The starting design is a nanobody that rests all three of its CDR loops on a largely helical face of the target, a Mor transcription activator domain-containing protein from Prevotellaceae.

Target sequence: MTIAEFLEKYEAVVKFMDDNHILTHDVKFVPLFNKAKEMIARGEKVAYVTSVLSDEYKITDRTVYALIKRLGTDLK

Starting nanobody: QVQLQESGGGLVQAGGSLRLSCTYSGQTDDDTAMGWFRQAPGKERETVATIIFLLNDKQYADAVKGRFTISRDNAKDTVYLEMNSLKPEDTAVYYCASGSYESLISGNANWGQGTQVTVSS

In silico complex, binder last:
């Protein structure tokens, strides 16, 4: 199956992702988002949560914050 | 420090819908969560729905899943509870609360004054 055949077959899904600004590379950060939820649910402060996840994923605190906000966005 | 103003309660027939509003004023931060709680006569106050602001993480009591929706309009500094398919057992005083998520769960939150919801059969 070519990329063109995939895009044609799954056009509705691809358009939905585009309409909602879903980035395909974000799939690897879903565990980061879930860990943030768990840590905050048990009372951890956001500053600590971002620091822990920044160190674990080897990305900046700013990038952790951006991922959390993007992944927490409601679908249209 | 956060001040809460609830509105939208009232009398509705079973199967009907209501939307509660909780307008908050004062400074919020990334640790802020809000929730809706309810207390029926002779019963303890119970959690209905919560939202953690930063994550947009929403949680619901089992009794209201699929019927109630919590949401936030950041532009209006308002949290909503959309209540659909209302049942007589949903009759209660509904309270908005704010604080950290831990404060909401522990009962040490900042509470509103409450708004009555009455569902007639």

Residues are numbered sequentially along each chain, without an antibody numbering scheme. CDR2 supplies most of the interface, laying Ile52, Leu54 and Leu55 against the target's helices while Asn56, Asp57 and Lys58 make polar contacts. In CDR1, Asp30 and Asp31 meet the region around target Val46, and in CDR3, Tyr101 and Glu102 reach a helix end and the loop after it. All structures and binding outcomes here are computed from models of the complex, not measured. Each mutant is made from, and compared with, the best design so far, called the parent.

The first swap, Asp30Ala, removes a carboxylate that hydrogen-bonds to target Tyr65, from a residue that also lies against Tyr65 and Val46. Computed binding goes down. Alanine keeps only the Val46 contact, which suggests that the link to the tyrosine is worth having.

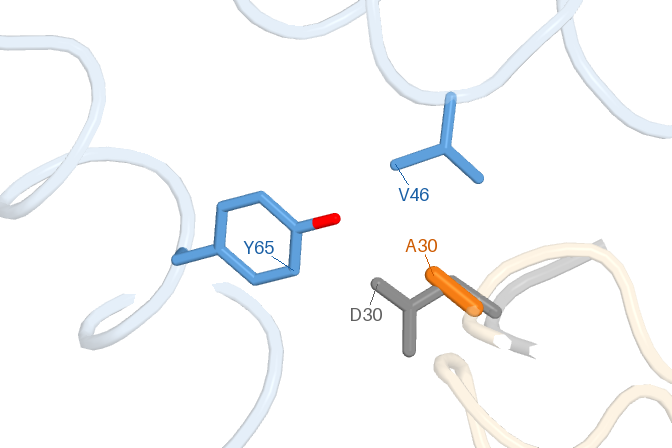
Asp30Ala beside target Val46 and Tyr65, with the old side chain in gray, the new one in orange and target residues in blue. Dashes in these pictures mark polar contacts in a single prediction; the text follows the consensus of the predictions, so the two can differ.

Tyr101Ile replaces the CDR3 ring that rests on target Ala41 with a branched aliphatic group. The result is a large predicted loss. The mutant has no reliable pose, so the cause cannot be traced to particular contacts.

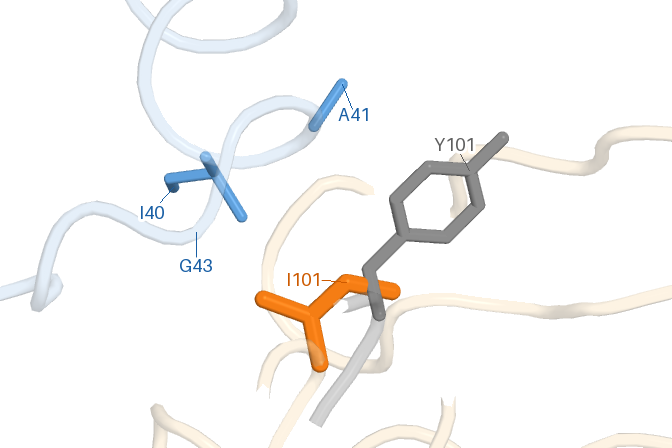
Tyr101Ile with target Ile40, Ala41 and Gly43.

Glu102Lys reverses the charge of the residue lying against target Gly43. Computed binding is essentially unchanged, and the parent is kept. Lysine makes the same contact, and since neither residue forms a salt bridge, charge probably matters little here.

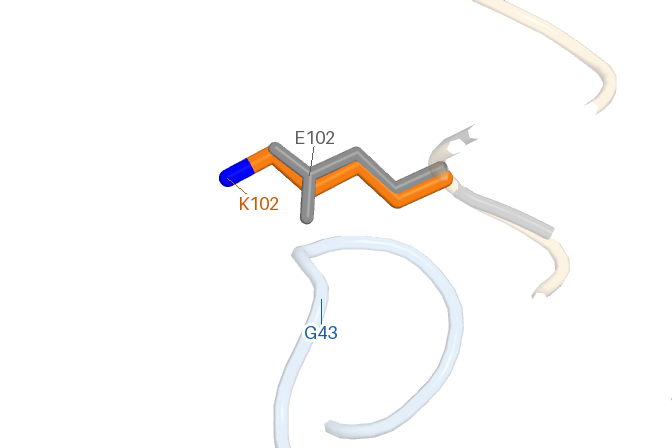
Glu102Lys next to target Gly43.

Tyr101Trp enlarges the ring that sits on target Ala41. Predicted affinity is much lower. Tryptophan still touches Ala41 and even adds a hydrogen bond to its backbone, so the contacts do not explain the loss.

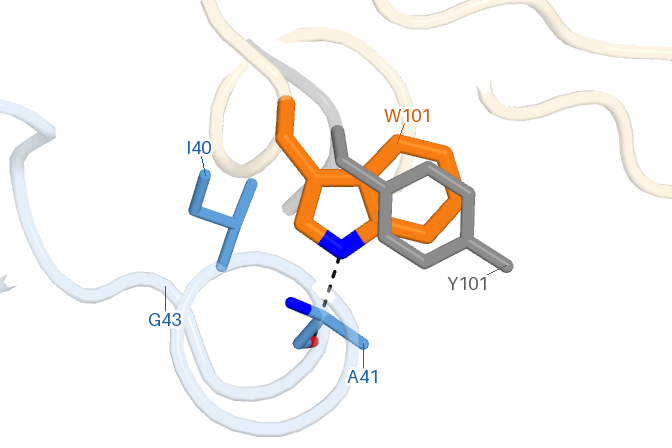
Tyr101Trp with target Ile40, Ala41 and Gly43.

Asp30Met/Asn56Ser/Tyr101Leu alters all three loops. In the parent, Asp30 contacts target Val46 and Tyr65, Asn56 hydrogen-bonds to Asp74 and the Gly72 backbone, and Tyr101 leans on Ala41. This mutant is far inferior by the score and cannot be placed with confidence. Methionine cannot reproduce the aspartate's hydrogen bond and serine has less reach than asparagine, but no one swap can be blamed.

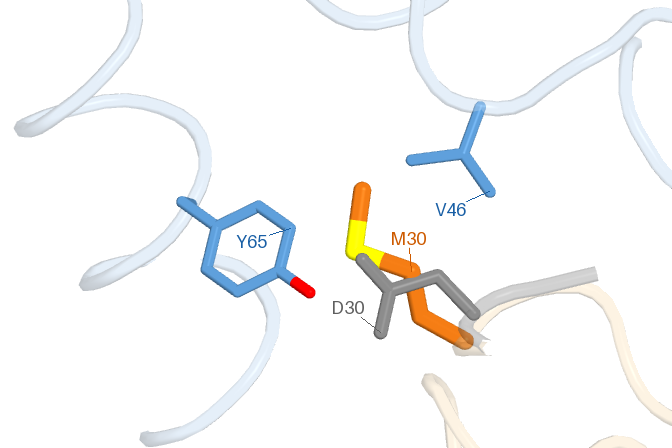
Asp30Met near target Val46 and Tyr65, with the mutant laid onto the parent's pose.

Ile52Leu/Asp57Ala/Lys58Arg changes the CDR2 residues that touch target Ile40, pair with Lys37 and pair with Asp74, respectively. The predicted effect is strongly negative, and the binding mode becomes uncertain. Alanine cannot form the salt bridge to Lys37, although the two conservative swaps may also contribute through their altered shapes.

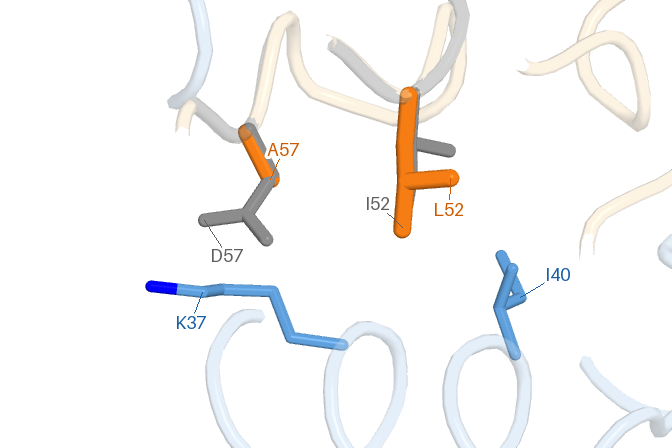
Asp57Ala and Ile52Leu near target Lys37 and Ile40, with the mutant laid onto the parent's pose.

Ile52Thr/Tyr101Ile/Glu102Lys combines a smaller, more polar residue at the contact with target Ile40 and the two earlier swaps facing Ala41 and Gly43. Computed binding goes up, and this mutant becomes the parent. Thr52 only grazes Ile40, while Ile101 and Lys102 keep their predecessors' partners. These contacts offer no clear reason for the gain. Tyr101Ile alone gives a large predicted loss and Glu102Lys alone is neutral, so the swaps appear to depend on one another, and Ile52Thr is not tested separately.

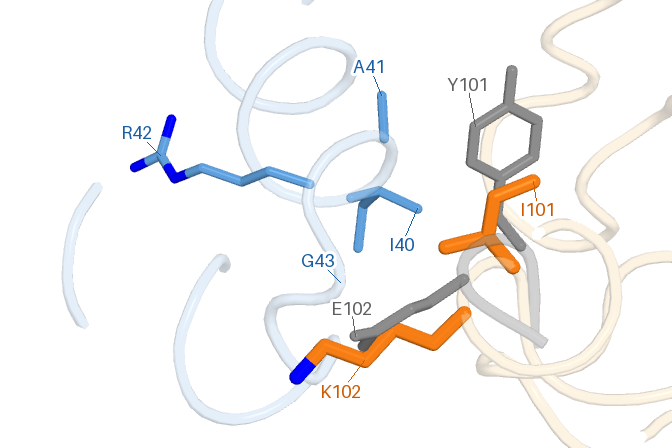
Tyr101Ile and Glu102Lys with target Ile40, Ala41, Arg42 and Gly43.

Asp57Glu lengthens an acid that, in the new parent, lies against target Lys37 without a salt bridge. Predicted affinity falls sharply. Glutamate does form the salt bridge, so the contacts leave the loss unexplained. An exposed ion pair may simply be worth too little to offset a longer, more flexible side chain.

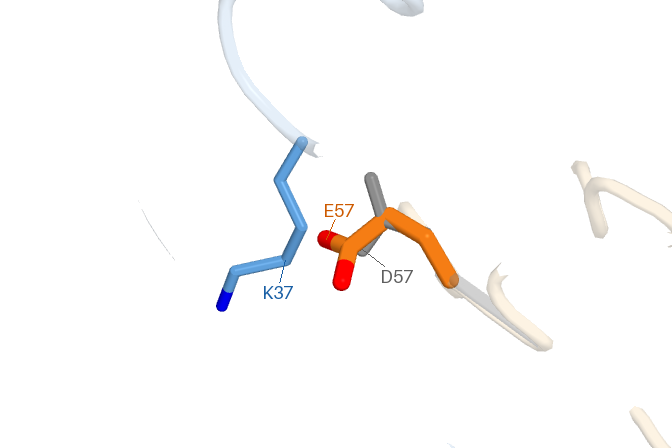
Asp57Glu beside target Lys37.

Asp31Met puts a hydrophobic chain in place of the CDR1 residue that touches target Lys45 and Val46 and hydrogen-bonds to the Val46 backbone. A large predicted loss follows, with no dependable pose. Aspartate plausibly anchors the loop by accepting a bond from the backbone amide, a job for which methionine is poorly suited.

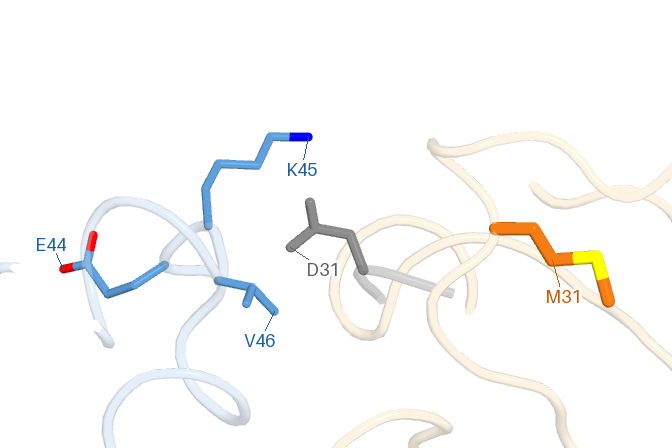
Asp31Met near target Glu44, Lys45 and Val46, with the mutant laid onto the parent's pose.

Asp57Gly removes the side chain that lies against target Lys37. The mutant is inferior by the score. Glycine hardly reaches the lysine, and binder Asn56 loses its hydrogen bond to target Asp74, although Thr52 gains contact with target Ile40 and Ile101 with Gly43. With both a longer residue and a smaller one disfavored, aspartate may be helping to hold the shape of CDR2.

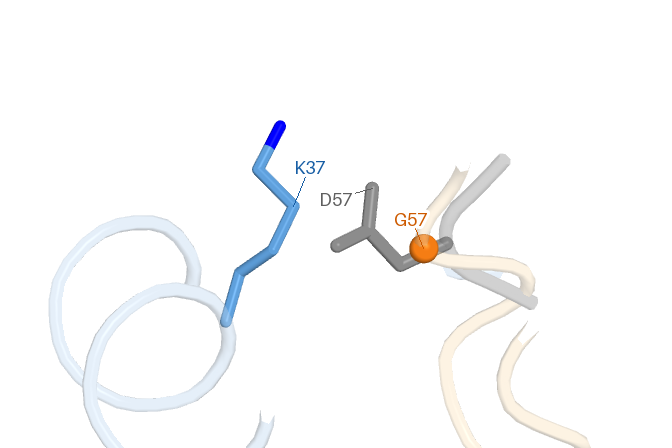
Asp57Gly beside target Lys37.

Asp31Leu/Leu55Tyr/Ile105Pro changes the residue bonded to the target's Val46 backbone, the leucine nestled among Phe33, Ala36, Lys37, Ile40 and Ile68, and a CDR3 residue that only brushes Ala41. Computed binding drops steeply, and no convincing pose emerges. Loss of the hydrogen bond, crowding by tyrosine and a backbone constrained by proline are all possible causes.

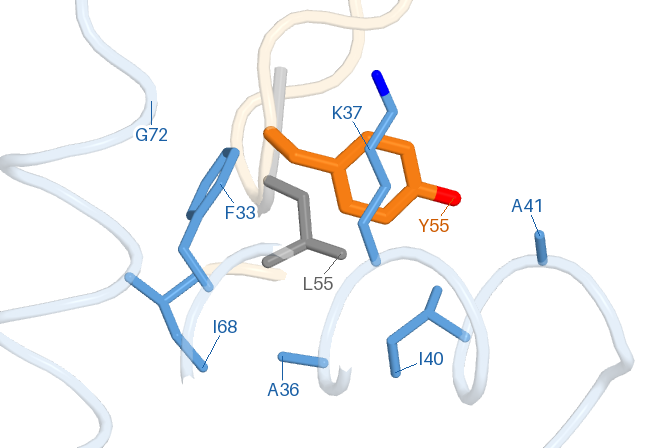
Leu55Tyr with target Phe33, Ala36, Lys37, Ile40, Ala41, Ile68 and Gly72.

Ile105Gly strips away the side chain that brushes target Ala41. The predicted effect is neutral, and the swap is not carried forward. Glycine has no persistent target contact and binder Ile101 also leaves Ala41, which suggests that this edge contributes little in the current parent.

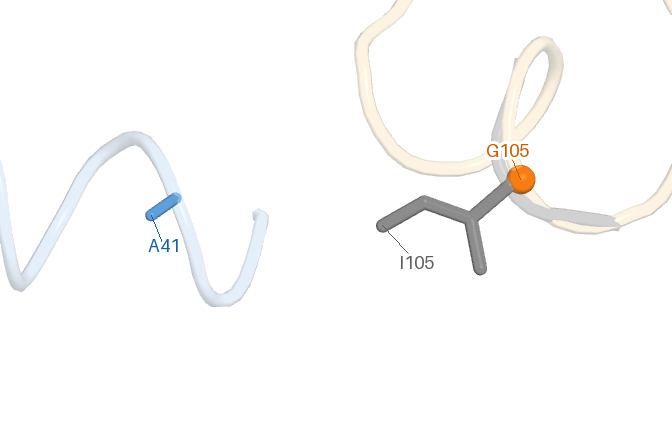
Ile105Gly near target Ala41.

Leu54Phe/Asn56Ser/Ile101Met replaces the leucine lying on target Val46, Tyr65, Ile68 and Lys69, the asparagine bonded to Gly72 and Asp74, and the isoleucine on Ala41. By the score, it is far inferior to the parent. Phe54 adds contact with Ile40 and a backbone hydrogen bond to Lys69, and Met101 stays on Ala41, but Ser56 makes no lasting contact. Binder Asp31 also loses its packing on target Val46, and Leu55 leaves Phe33 and Ala36. The missing asparagine bonds are a plausible cause, though the swaps are not separated here.

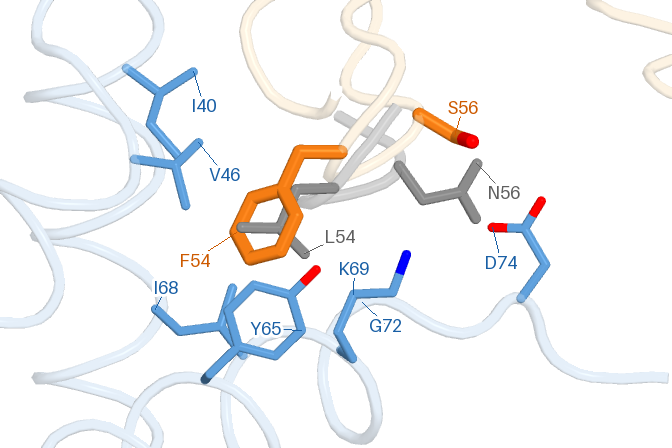
Leu54Phe and Asn56Ser with target Ile40, Val46, Tyr65, Ile68, Lys69, Gly72 and Asp74.

Leu54Met offers a more flexible chain to the patch formed by target Val46, Tyr65, Ile68 and Lys69. Predicted affinity stays about level, and the parent stands. Methionine touches the same residues, consistent with one hydrophobic group standing in for another of similar size.

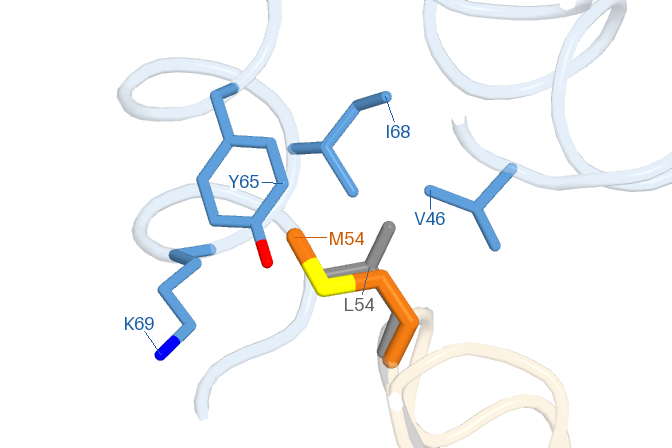
Leu54Met with target Val46, Tyr65, Ile68 and Lys69.

Asp30Ser/Asp31Asn/Asp57Ser neutralizes the acids that face target Tyr65 and Val46, Lys45 and Val46, and Lys37, respectively. The predicted loss is large, and the model settles on no trustworthy pose. All the replacements can form hydrogen bonds, so polarity alone seems insufficient. Charge or aspartate's exact geometry probably matters at one or more of these lysine-flanked sites.

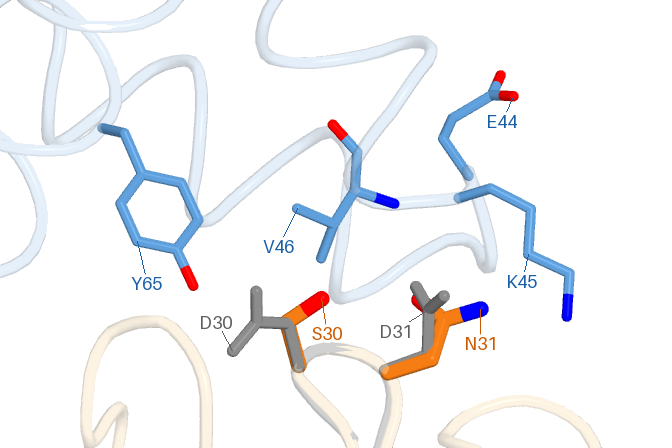
Asp31Asn and Asp30Ser near target Glu44, Lys45, Val46 and Tyr65, with the mutant laid onto the parent's pose.

Asp31Leu, now on its own, puts a nonpolar group of similar shape where aspartate touches target Lys45 and bonds to the Val46 backbone. Computed binding goes far down, and the pose is again uncertain. As with methionine, the likely reason is that hydrophobic contact cannot replace the carboxylate. This swap could by itself account for the loss seen with Asp31Leu/Leu55Tyr/Ile105Pro.

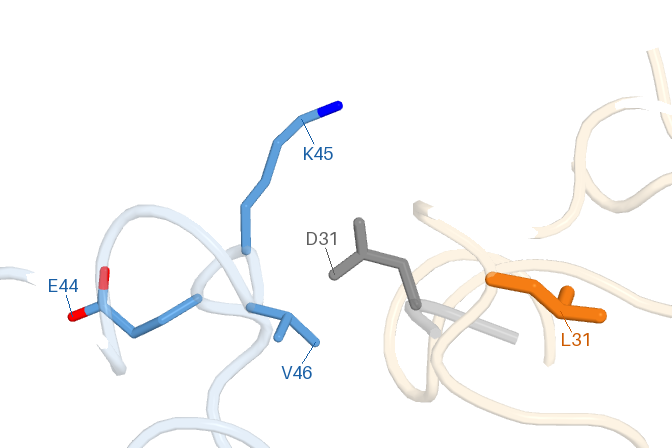
Asp31Leu near target Glu44, Lys45 and Val46, with the mutant laid onto the parent's pose.

Leu54Phe alone brings an aromatic ring to the leucine's site on target Val46, Tyr65, Ile68 and Lys69. It yields a predicted gain and becomes the parent. Phenylalanine keeps those partners, reaches Ile40 and forms a backbone hydrogen bond to Lys69. That lysine also gains a bond to the backbone of binder Phe53 and a salt bridge with Asp30, while Ile101 loses contact with target Ala41. The ring probably fills the patch more fully than leucine or methionine. The earlier loss with Leu54Phe/Asn56Ser/Ile101Met therefore points to the other two swaps or to the combination.

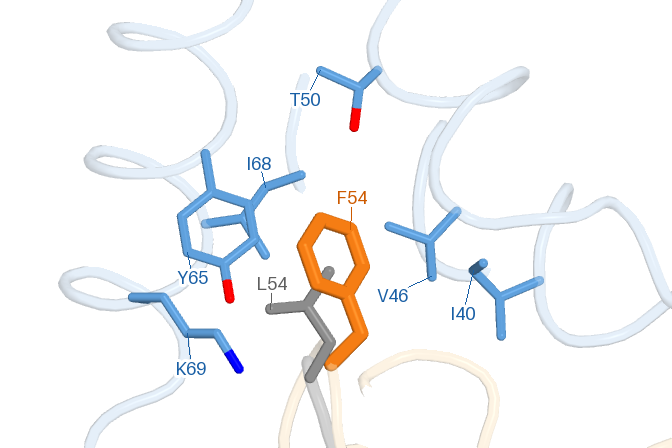
Leu54Phe with target Ile40, Val46, Thr50, Tyr65, Ile68 and Lys69.

Leu55Thr shortens the side chain held among target Phe33, Ala36, Lys37, Ile40 and Ile68, and gives it a hydroxyl. The predicted effect is positive, so the swap is carried forward. Threonine keeps every partner except Ile68, and binder Phe54 loses its backbone bond to target Lys69. The contacts do not account for the gain, though a compact residue may fit more easily next to the enlarged Phe54.

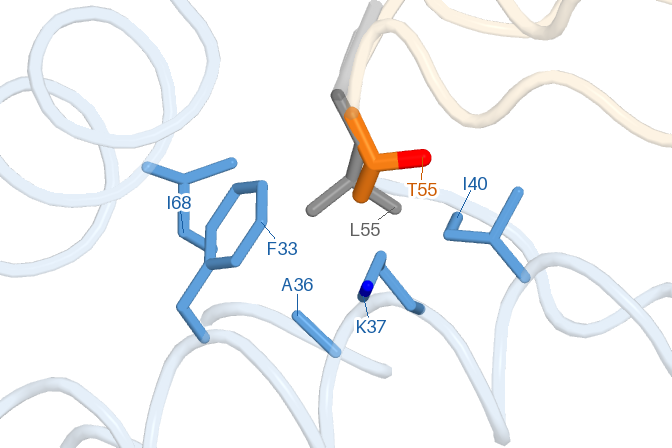
Leu55Thr with target Phe33, Ala36, Lys37, Ile40 and Ile68.

Phe53Asp places an acid at a position whose only target contact is a backbone hydrogen bond to Lys69. Predicted affinity is far lower. The bond survives, but binder Asp30 loses its salt bridge with that lysine and its hold on target Tyr65. The ring may support CDR1 from within the nanobody, or the new charge may repel Asp30.

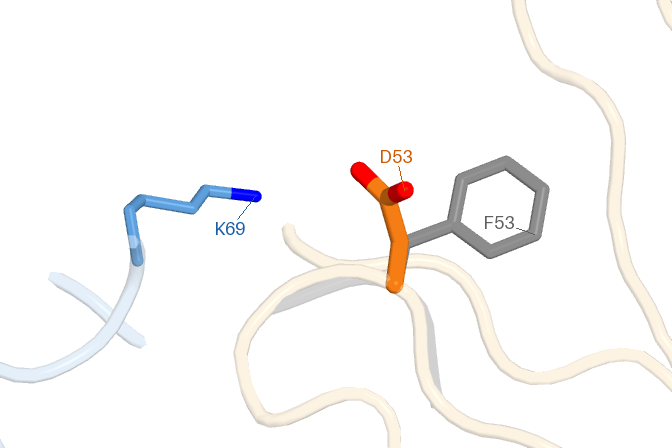
Phe53Asp beside target Lys69.

The best design overall is Ile52Thr/Leu54Phe/Leu55Thr/Tyr101Ile/Glu102Lys. It is far superior to the start by the score, and its interface is modelled with confidence.

Final nanobody: QVQLQESGGGLVQAGGSLRLSCTYSGQTDDDTAMGWFRQAPGKERETVATITFFTNDKQYADAVKGRFTISRDNAKDTVYLEMNSLKPEDTAVYYCASGSIKSLISGNANWGQGTQVTVSS

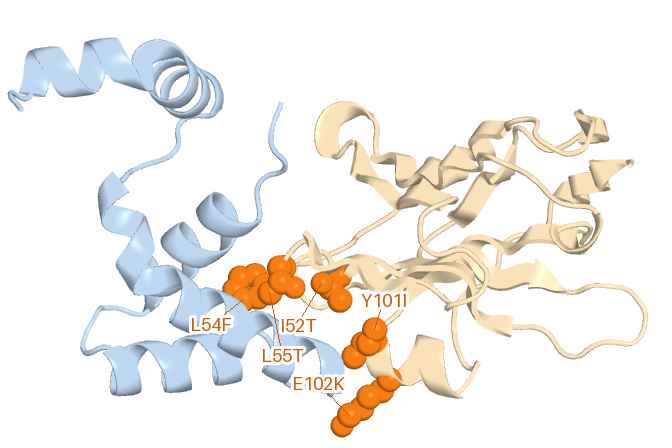
The final complex, with the target in pale blue, the binder in pale orange and the side chains that differ from the start as orange spheres.

Against this target, the predictions favor a CDR2 core with side chains of well-matched size. Binder position 54 does best with phenylalanine, spanning target Ile40, Val46, Tyr65, Ile68 and Lys69. Beside it, a compact threonine at 55 suits the site formed by Phe33, Ala36, Lys37 and Ile40. Thr52 also touches Ile40, though its own contribution is unresolved, and Phe53 is worth keeping even though it meets the target only through its backbone.

Around this core, the models favor the original polar residues. Binder Asp30 engages target Tyr65 and Lys69, Asp31 bonds to the Val46 backbone, and Asp57 lies against Lys37. Asn56 bonds to target Gly72 and Asp74, and Lys58 pairs with Asp74, although these two are changed only alongside other swaps. CDR3 ends up with little contact: position 102 accepts either charge and 105 tolerates glycine, but 101 is sensitive to its context.

The predictions argue against hydrophobic residues at 31, truncation at 30, a longer or absent side chain at 57, an acid at 53 and serine at 56 in the combinations tried. They also caution against judging a swap by an added bond, since both Trp101 and Glu57 gain one while computed binding falls sharply.